# Mutations in a minibinder against a methyltransferase type 12 domain-containing protein

The target was a methyltransferase type 12 domain-containing protein from Thermoplasmata.

Target sequence: MVEKLARKLAGLSFIVWEYISTYSPNLAEVVINNYSKPVIKKEIDVVKIKKEDKFIQIGCGSMPYTSFIIAELTGADVVGIDVDLVAVKNAKKYVQRYKKNPSTRIRIMFGDGVNHDLSGFDVIMVSLGVEALEEVFENIMKTAKSDARIIFRNISRYDPRGIVPEDFVIKKILRHPFFWESVILSKRLNRDA

Starting binder sequence: KKFSKEYREKAIDAIFEIVENSPNSRSAFKEFMKLAKRTQKEQGFSKREAFSELAEALFRQFY

Predicted starting complex, target first:
Amino acid sequence: MVEKLARKLAGLSFIVWEYISTYSPNLAEVVINNYSKPVIKKEIDVVKIKKEDKFIQIGCGSMPYTSFIIAELTGADVVGIDVDLVAVKNAKKYVQRYKKNPSTRIRIMFGDGVNHDLSGFDVIMVSLGVEALEEVFENIMKTAKSDARIIFRNISRYDPRGIVPEDFVIKKILRHPFFWESVILSKRLNRDA
Amino acid sequence: KKFSKEYREKAIDAIFEIVENSPNSRSAFKEFMKLAKRTQKEQGFSKREAFSELAEALFRQFY
Repeated sequence: MVEKLARKLAGLSFIVWEYISTYSPNLAEVVINNYSKPVIKKEIDVVKIKKEDKFIQIGCGSMPYTSFIIAELTGADVVGIDVDLVAVKNAKKYVQRYKKNPSTRIRIMFGDGVNHDLSGFDVIMVSLGVEALEEVFENIMKTAKSDARIIFRNISRYDPRGIVPEDFVIKKILRHPFFWESVILSKRLNRDA
Repeated sequence: KKFSKEYREKAIDAIFEIVENSPNSRSAFKEFMKLAKRTQKEQGFSKREAFSELAEALFRQFY
């Protein structure tokens, strides 16, 4: 299966999952707590996300549980963006419904990872369903802090060294159940040469 | 209620055709919902049954 087709298929599966979760919130909560939350905890621990950090998720989706869980567990200043206005509207409703702690800092807004100014963020997540990867990575190089910590969620059967531009250093790969992974990146600094 | 083996393979082929012919995953989702409606009629499934079986076929590709 070609990589482009695989990413569209993964994107479709994510949208179908979001749709199911709208109509089966109790089941969605069980799945999130047993499968998604452990993954997110590993990402937090490896990246060292703390309350002083500003975090952005590119492609947060209609049900932004990753952004929400990060905000609740770390206390960080979290922004979720998506290019789909319907997704943004639904994501805001999700946060409104589930946010019980007034000190939890999460905002959902319209934004495109291709051109969103990333200079204010310490941690940047590129979601599994993001399809314009080349342009998103180019924007990270252009606007993100030199010391930004990047989490690229990838389908594990595709070698990230063939996807991630050489402008980035792969620091670690976190393998997860169901054939996906979190690729931890940093921007390549000016070397001694 | 479950797809037969033959119908599941037909459904998987239809999902792949949708993804191949769609410019993005949002457009593919619209076509996926149309497929669910056709499946409901063809198989005599409830709306929930048709959608669940198609979703399962899709998830088995990656999840």

All structures were predicted by computer, and all outcomes came from scoring their interfaces rather than from measurement.

## 1. F51Y

The binder mutation F51Y scored above the starting design and was kept. Phenylalanine had rested against target V16, Y19 and I20, whereas tyrosine retained only Y19. Binder M33 and F59 also lost contacts there, but binder K47 gained hydrogen bonds to target Y19 and Y23, which may have outweighed the lost packing.

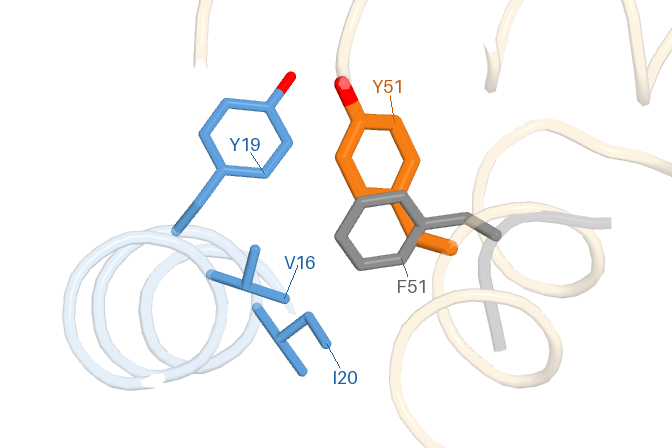
F51Y beside target V16, Y19 and I20, with the old side chain gray, the new one orange and target residues blue. Throughout, dashed lines are the polar contacts of just the one model drawn; only those that persist from model to model count as bonds in the text.

## 2. R26Q+K47H+L58I

R26Q+K47H+L58I scored far below the best design so far and was discarded. The binder could not be placed reliably. The mutations removed the charge that paired with target D82 and D84, replaced the lysine bonded to target Y19 and Y23, and reshaped a hydrophobic contact. Any of these could have been responsible.

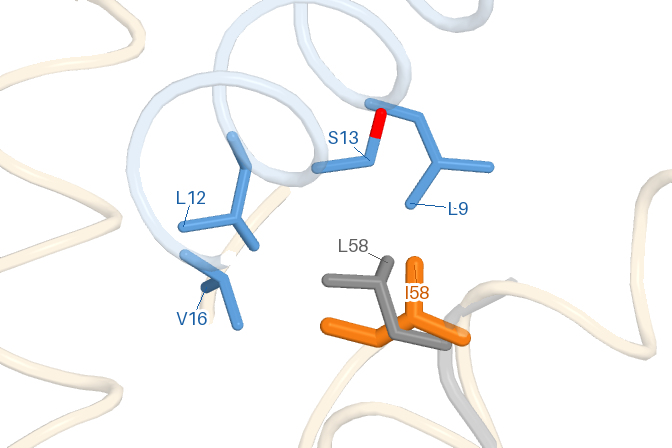
L58I, overlaid on the earlier pose, with target L9, L12, S13 and V16.

## 3. N24G+E53Q

N24G+E53Q greatly underperformed in silico and was dropped. Binder N24, in a loop, had only grazed target K8 and E131, and binder E53 in helix 3 had no consistent partner. The binder nevertheless adopted a different pose, a shift those sparse contacts did not explain.

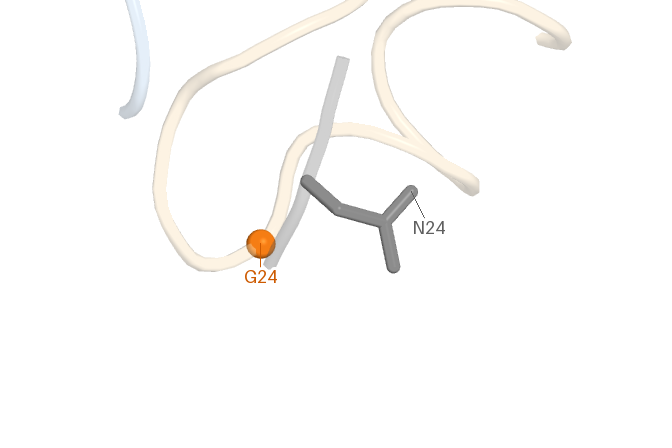
N24G, with the old binder overlaid on the new pose and no target residue near enough to draw.

## 4. Y51F+F59A+F62L

Y51F+F59A+F62L was superior by the score and became the best design so far. Along binder helix 3, F51 recovered target V16 and I20, A59 gave up target S13, and L62 kept target L9, A10 and F179 while also leaving S13. Binder Y63 gained a backbone hydrogen bond to target R157, and those from binder V19 and S22 to target K8 disappeared. Smaller side chains may have let the C-terminus settle against the target.

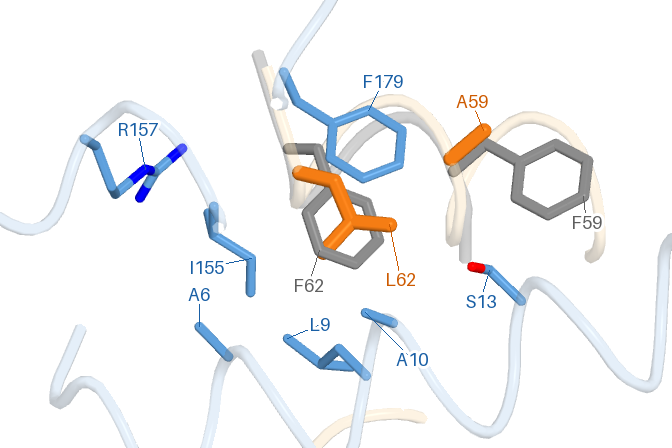
F62L and F59A near target L9, A10, S13, R157 and F179.

## 5. R60G+L62F

R60G+L62F was far less likely to bind, by the model, and was not kept. Binder position 60 had no lasting contact in either form. Binder F62 reached target S13, but binder Q61 and Y63 lost their backbone hydrogen bonds to target R157. The larger ring, a helix-loosening glycine or both may have unsettled the end of helix 3.

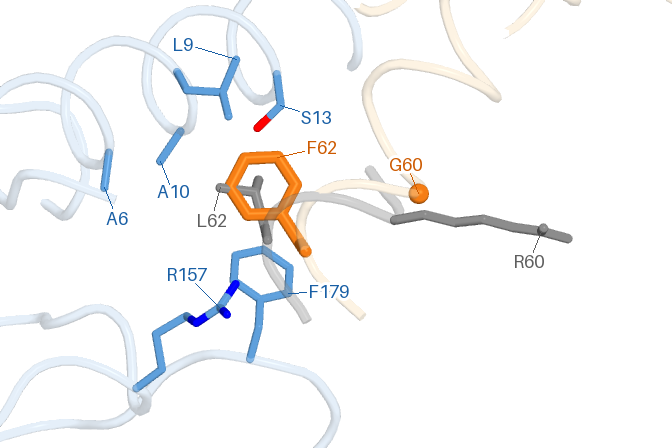
L62F and R60G near target L9, A10, S13, R157 and F179.

## 6. R26K

R26K scored far below the best design so far, so arginine stayed. Lysine at this helix 2 position preserved the salt bridge to target D84 but lost target V86, and binder Q61 lost its bond to target R157. Positive charge alone appeared insufficient; arginine's broad, flat guanidinium group may fit this site better.

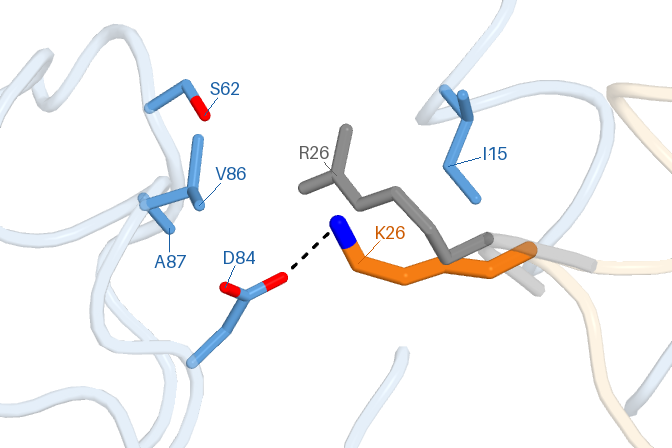
R26K beside target I15, D84 and V86.

## 7. L62F

L62F alone was greatly inferior by the score and was rejected. The ring added target S13 and I155 but left F179, and binder Y63 lost its backbone bond to target R157. The backbone bonds to target K8 returned without making up the difference. This isolated a preference for leucine, probably because it fitted more easily than a rigid aromatic ring.

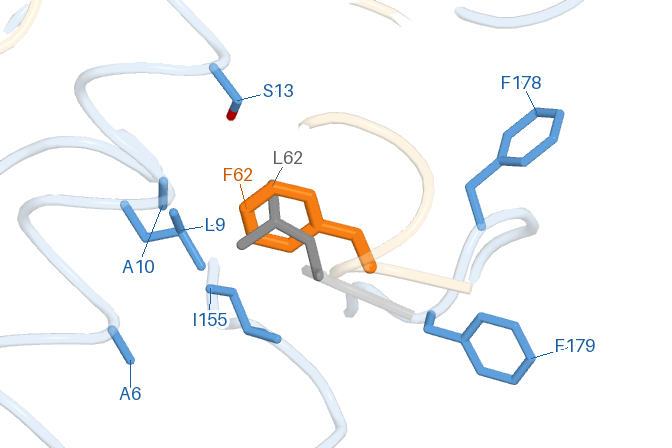
L62F among target L9, A10, S13, I155 and F179.

## 8. F16R+Y63A

F16R+Y63A outperformed the best design so far in silico and replaced it. In binder helix 1, position 16 exchanged target M1 and L9 for L5. Binder A63 lost the tyrosine's packing with target F178 and F179 but kept the bond to R157, which needs only the binder's backbone. Binder E20, L58 and Q61 gained contact with target L5, V16 and L9, respectively. This suggested closer seating, although neither mutation could be credited alone.

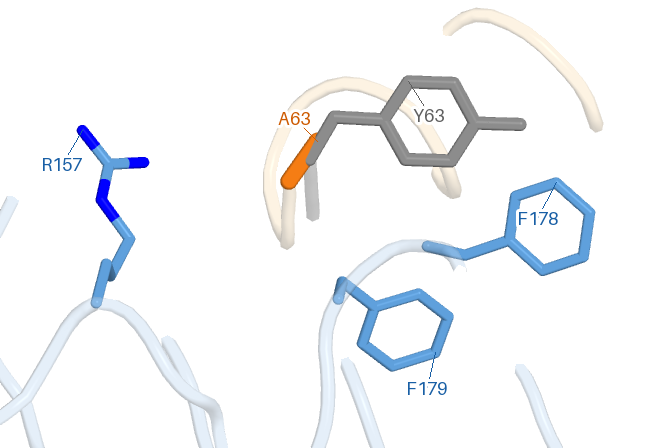
Y63A beside target R157, F178 and F179.

## 9. S25N

S25N was more likely to bind, by the model, and was carried forward. At the start of binder helix 2, asparagine kept target G11 and traded I15 for E131, while binder R26 added packing against target D84. The longer amide side chain may suit this polar edge of the site.

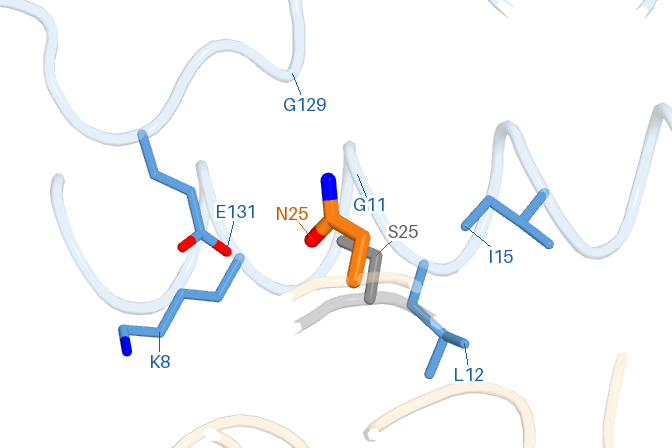
S25N near target G11, I15 and E131.

## 10. E20D+R26K+L58F

E20D+R26K+L58F underperformed by a wide margin in silico and was set aside. No dependable binding arrangement emerged. R26K had already been costly alone. Shortening binder E20 beside target L5, or crowding a ring against target L9, L12, S13 and V16, may have added to the penalty.

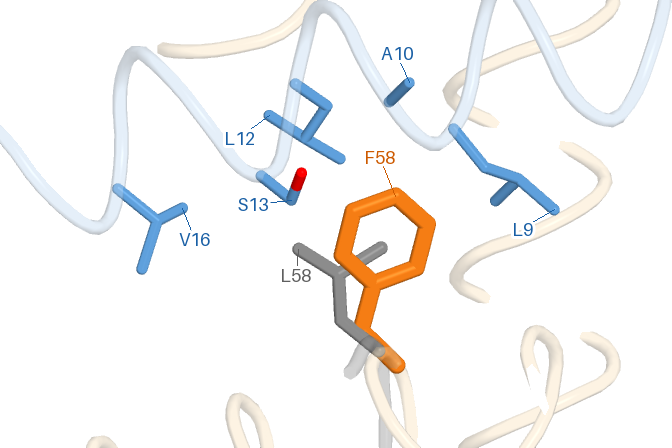
L58F, overlaid on the earlier pose, with target L9, L12, S13 and V16.

## 11. I15R+R26K+L62G

I15R+R26K+L62G scored far below the best design so far and was discarded. Its placement was uncertain. Besides repeating R26K, it introduced a charge where binder I15 had brushed target L9 and L12, and removed the side chain that met target L9, A10 and F179. These effects could not be separated.

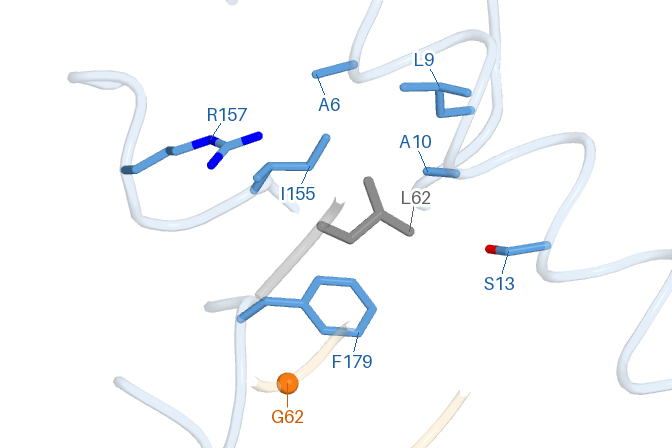
L62G, overlaid on the earlier pose, with target L9, A10 and F179.

## 12. N25S+Q43L+L62F

N25S+Q43L+L62F was inferior by the score and was not adopted. Binder S25 traded target E131 for I15, binder R26 lost its packing against target D84, and binder F62 added target I155. Binder position 43 had no regular partner before or after. The outcome agreed with the single mutations that had favored N25 and L62.

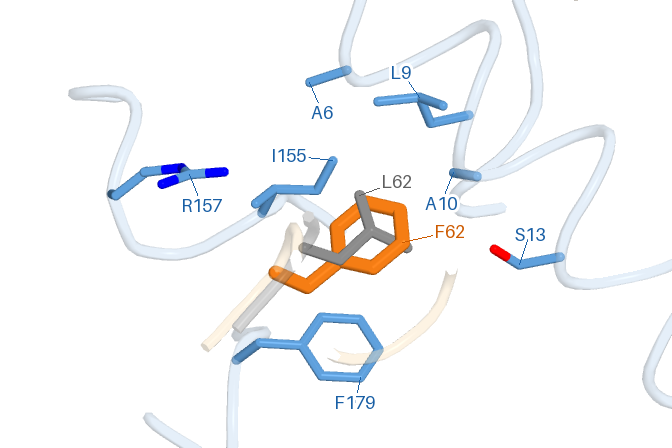
L62F beside target L9, A10, I155 and F179.

## 13. F29S+Q61N

By the model, F29S+Q61N was much less likely to bind, and it was dropped. Its pose could not be established. Binder F29 in helix 2 had covered target L12, I15, V16 and Y19, a hydrophobic patch that a small, polar serine would probably leave exposed. Shortening binder Q61, which had met target L9 and R157, may also have mattered.

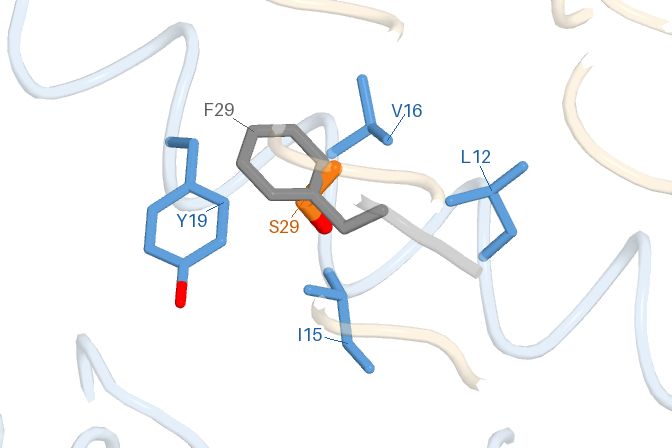
F29S with target L12, I15, V16 and Y19.

## 14. E20Q+F32Q+L58M

E20Q+F32Q+L58M was far inferior by the score and was rejected. The prediction gave no trustworthy pose. Binder F32 and L58 had both lain against target L12 and V16, where a polar glutamine or a more flexible methionine could have weakened packing. An effect of neutralizing binder E20 could not be excluded.

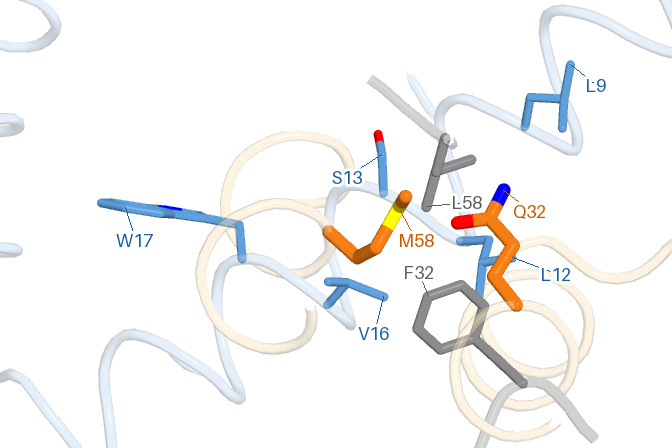
L58M and F32Q, overlaid on the earlier pose, with target L9, L12, S13 and V16.

## 15. N24H

N24H heavily underperformed in silico, and asparagine was retained. The binder no longer had a well-defined placement, which the faint contact between its N24 and target E131 did not explain. Because the design containing N24G also lost its original pose, asparagine may help shape the loop before helix 2.

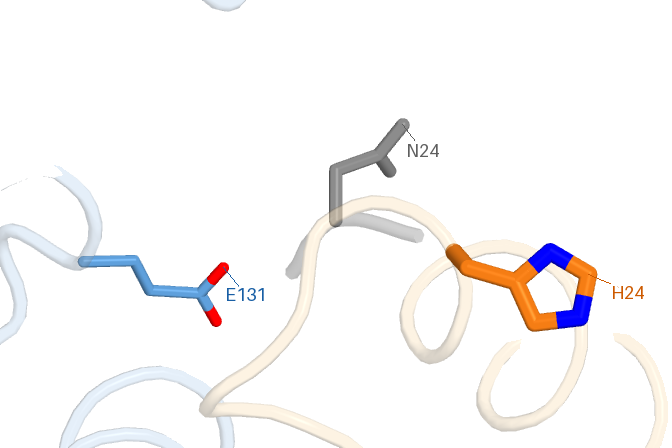
N24H, overlaid on the earlier pose, with target E131.

## 16. E20M

E20M scored far below the best design so far and was not kept. Methionine in helix 1 retained target L5 and added K8, while binder N25 gained target I15. The added contacts did not account for the decline. Glutamate's charge may have been useful near target K8, although no salt bridge was seen.

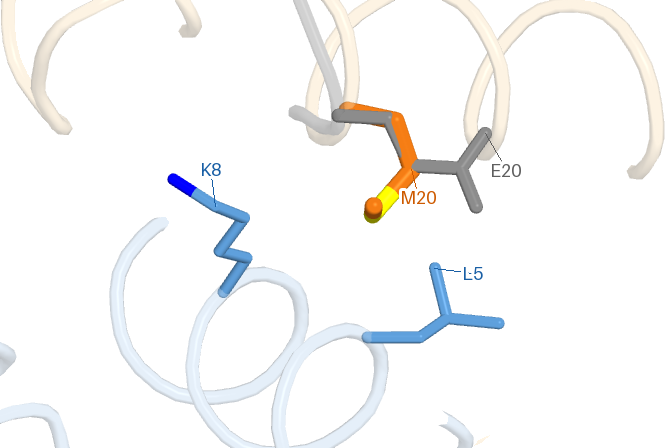
E20M beside target L5 and K8.

## 17. L58V

L58V was less likely to bind, by the model, so leucine remained. Valine kept target L9 and S13 but no longer reached L12 or V16, and binder R26 lost packing with target I15 and D84. Gains elsewhere, including a hydrogen bond from binder K47 to target Y19, apparently did not offset the shorter reach.

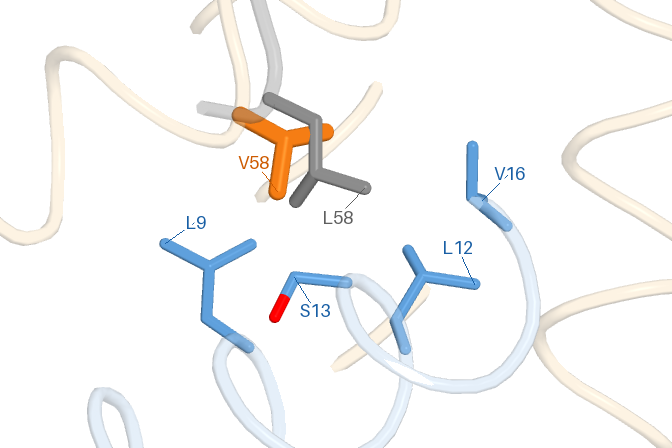
L58V with target L9, L12, S13 and V16.

## 18. R16M

R16M was inferior by the score and was discarded. Methionine kept target L5 and added L9, and binder V19 also reached target L5. These gains left the outcome unexplained, though this part of helix 1 may favor a charged side chain.

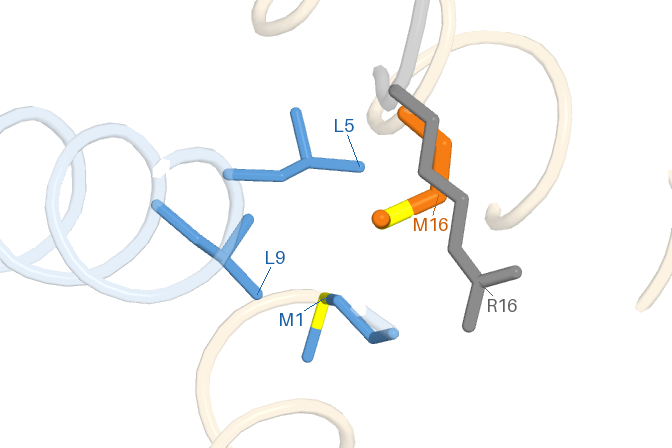
R16M near target M1, L5 and L9.

## The resulting design and what the predictions favor

Design 9 was the best overall and scored far above the start, with a confidently predicted interface. Its net mutations were F16R+S25N+F59A+F62L+Y63A.

Final binder sequence: KKFSKEYREKAIDAIREIVENSPNNRSAFKEFMKLAKRTQKEQGFSKREAFSELAEALARQLA

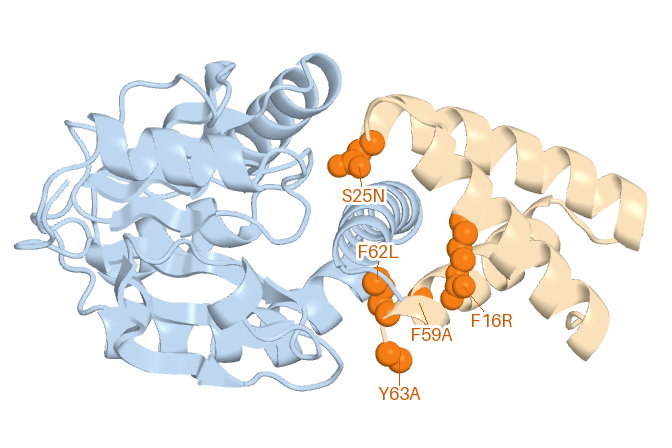
The whole final complex, with the target pale blue, the binder pale orange and side chains that differ from the start as orange spheres.

The predictions favored a hydrophobic face against the target helix bearing L9, L12, V16 and Y19. Binder V19, F29, F32, M33, F51, L58 and L62 supplied it. Size mattered: leucine scored above valine at position 58 and above phenylalanine at 62, whereas position 51 accepted phenylalanine or tyrosine. Designs that included polar replacements of binder F29 or F32 fared poorly.

Around that face, the predictions favored binder R26 for its salt bridge to target D84, binder N25 beside target E131, and binder N24 in the adjoining loop. Charged binder R16 and E20 were preferred near target L5. Alanine sufficed at binder positions 59 and 63, with the C-terminal backbone bonded to target R157. The changes to avoid, by the model, were lysine at 26, histidine at 24, methionine at 16 or 20, and resizing the leucines at 58 and 62, even where a replacement added contacts.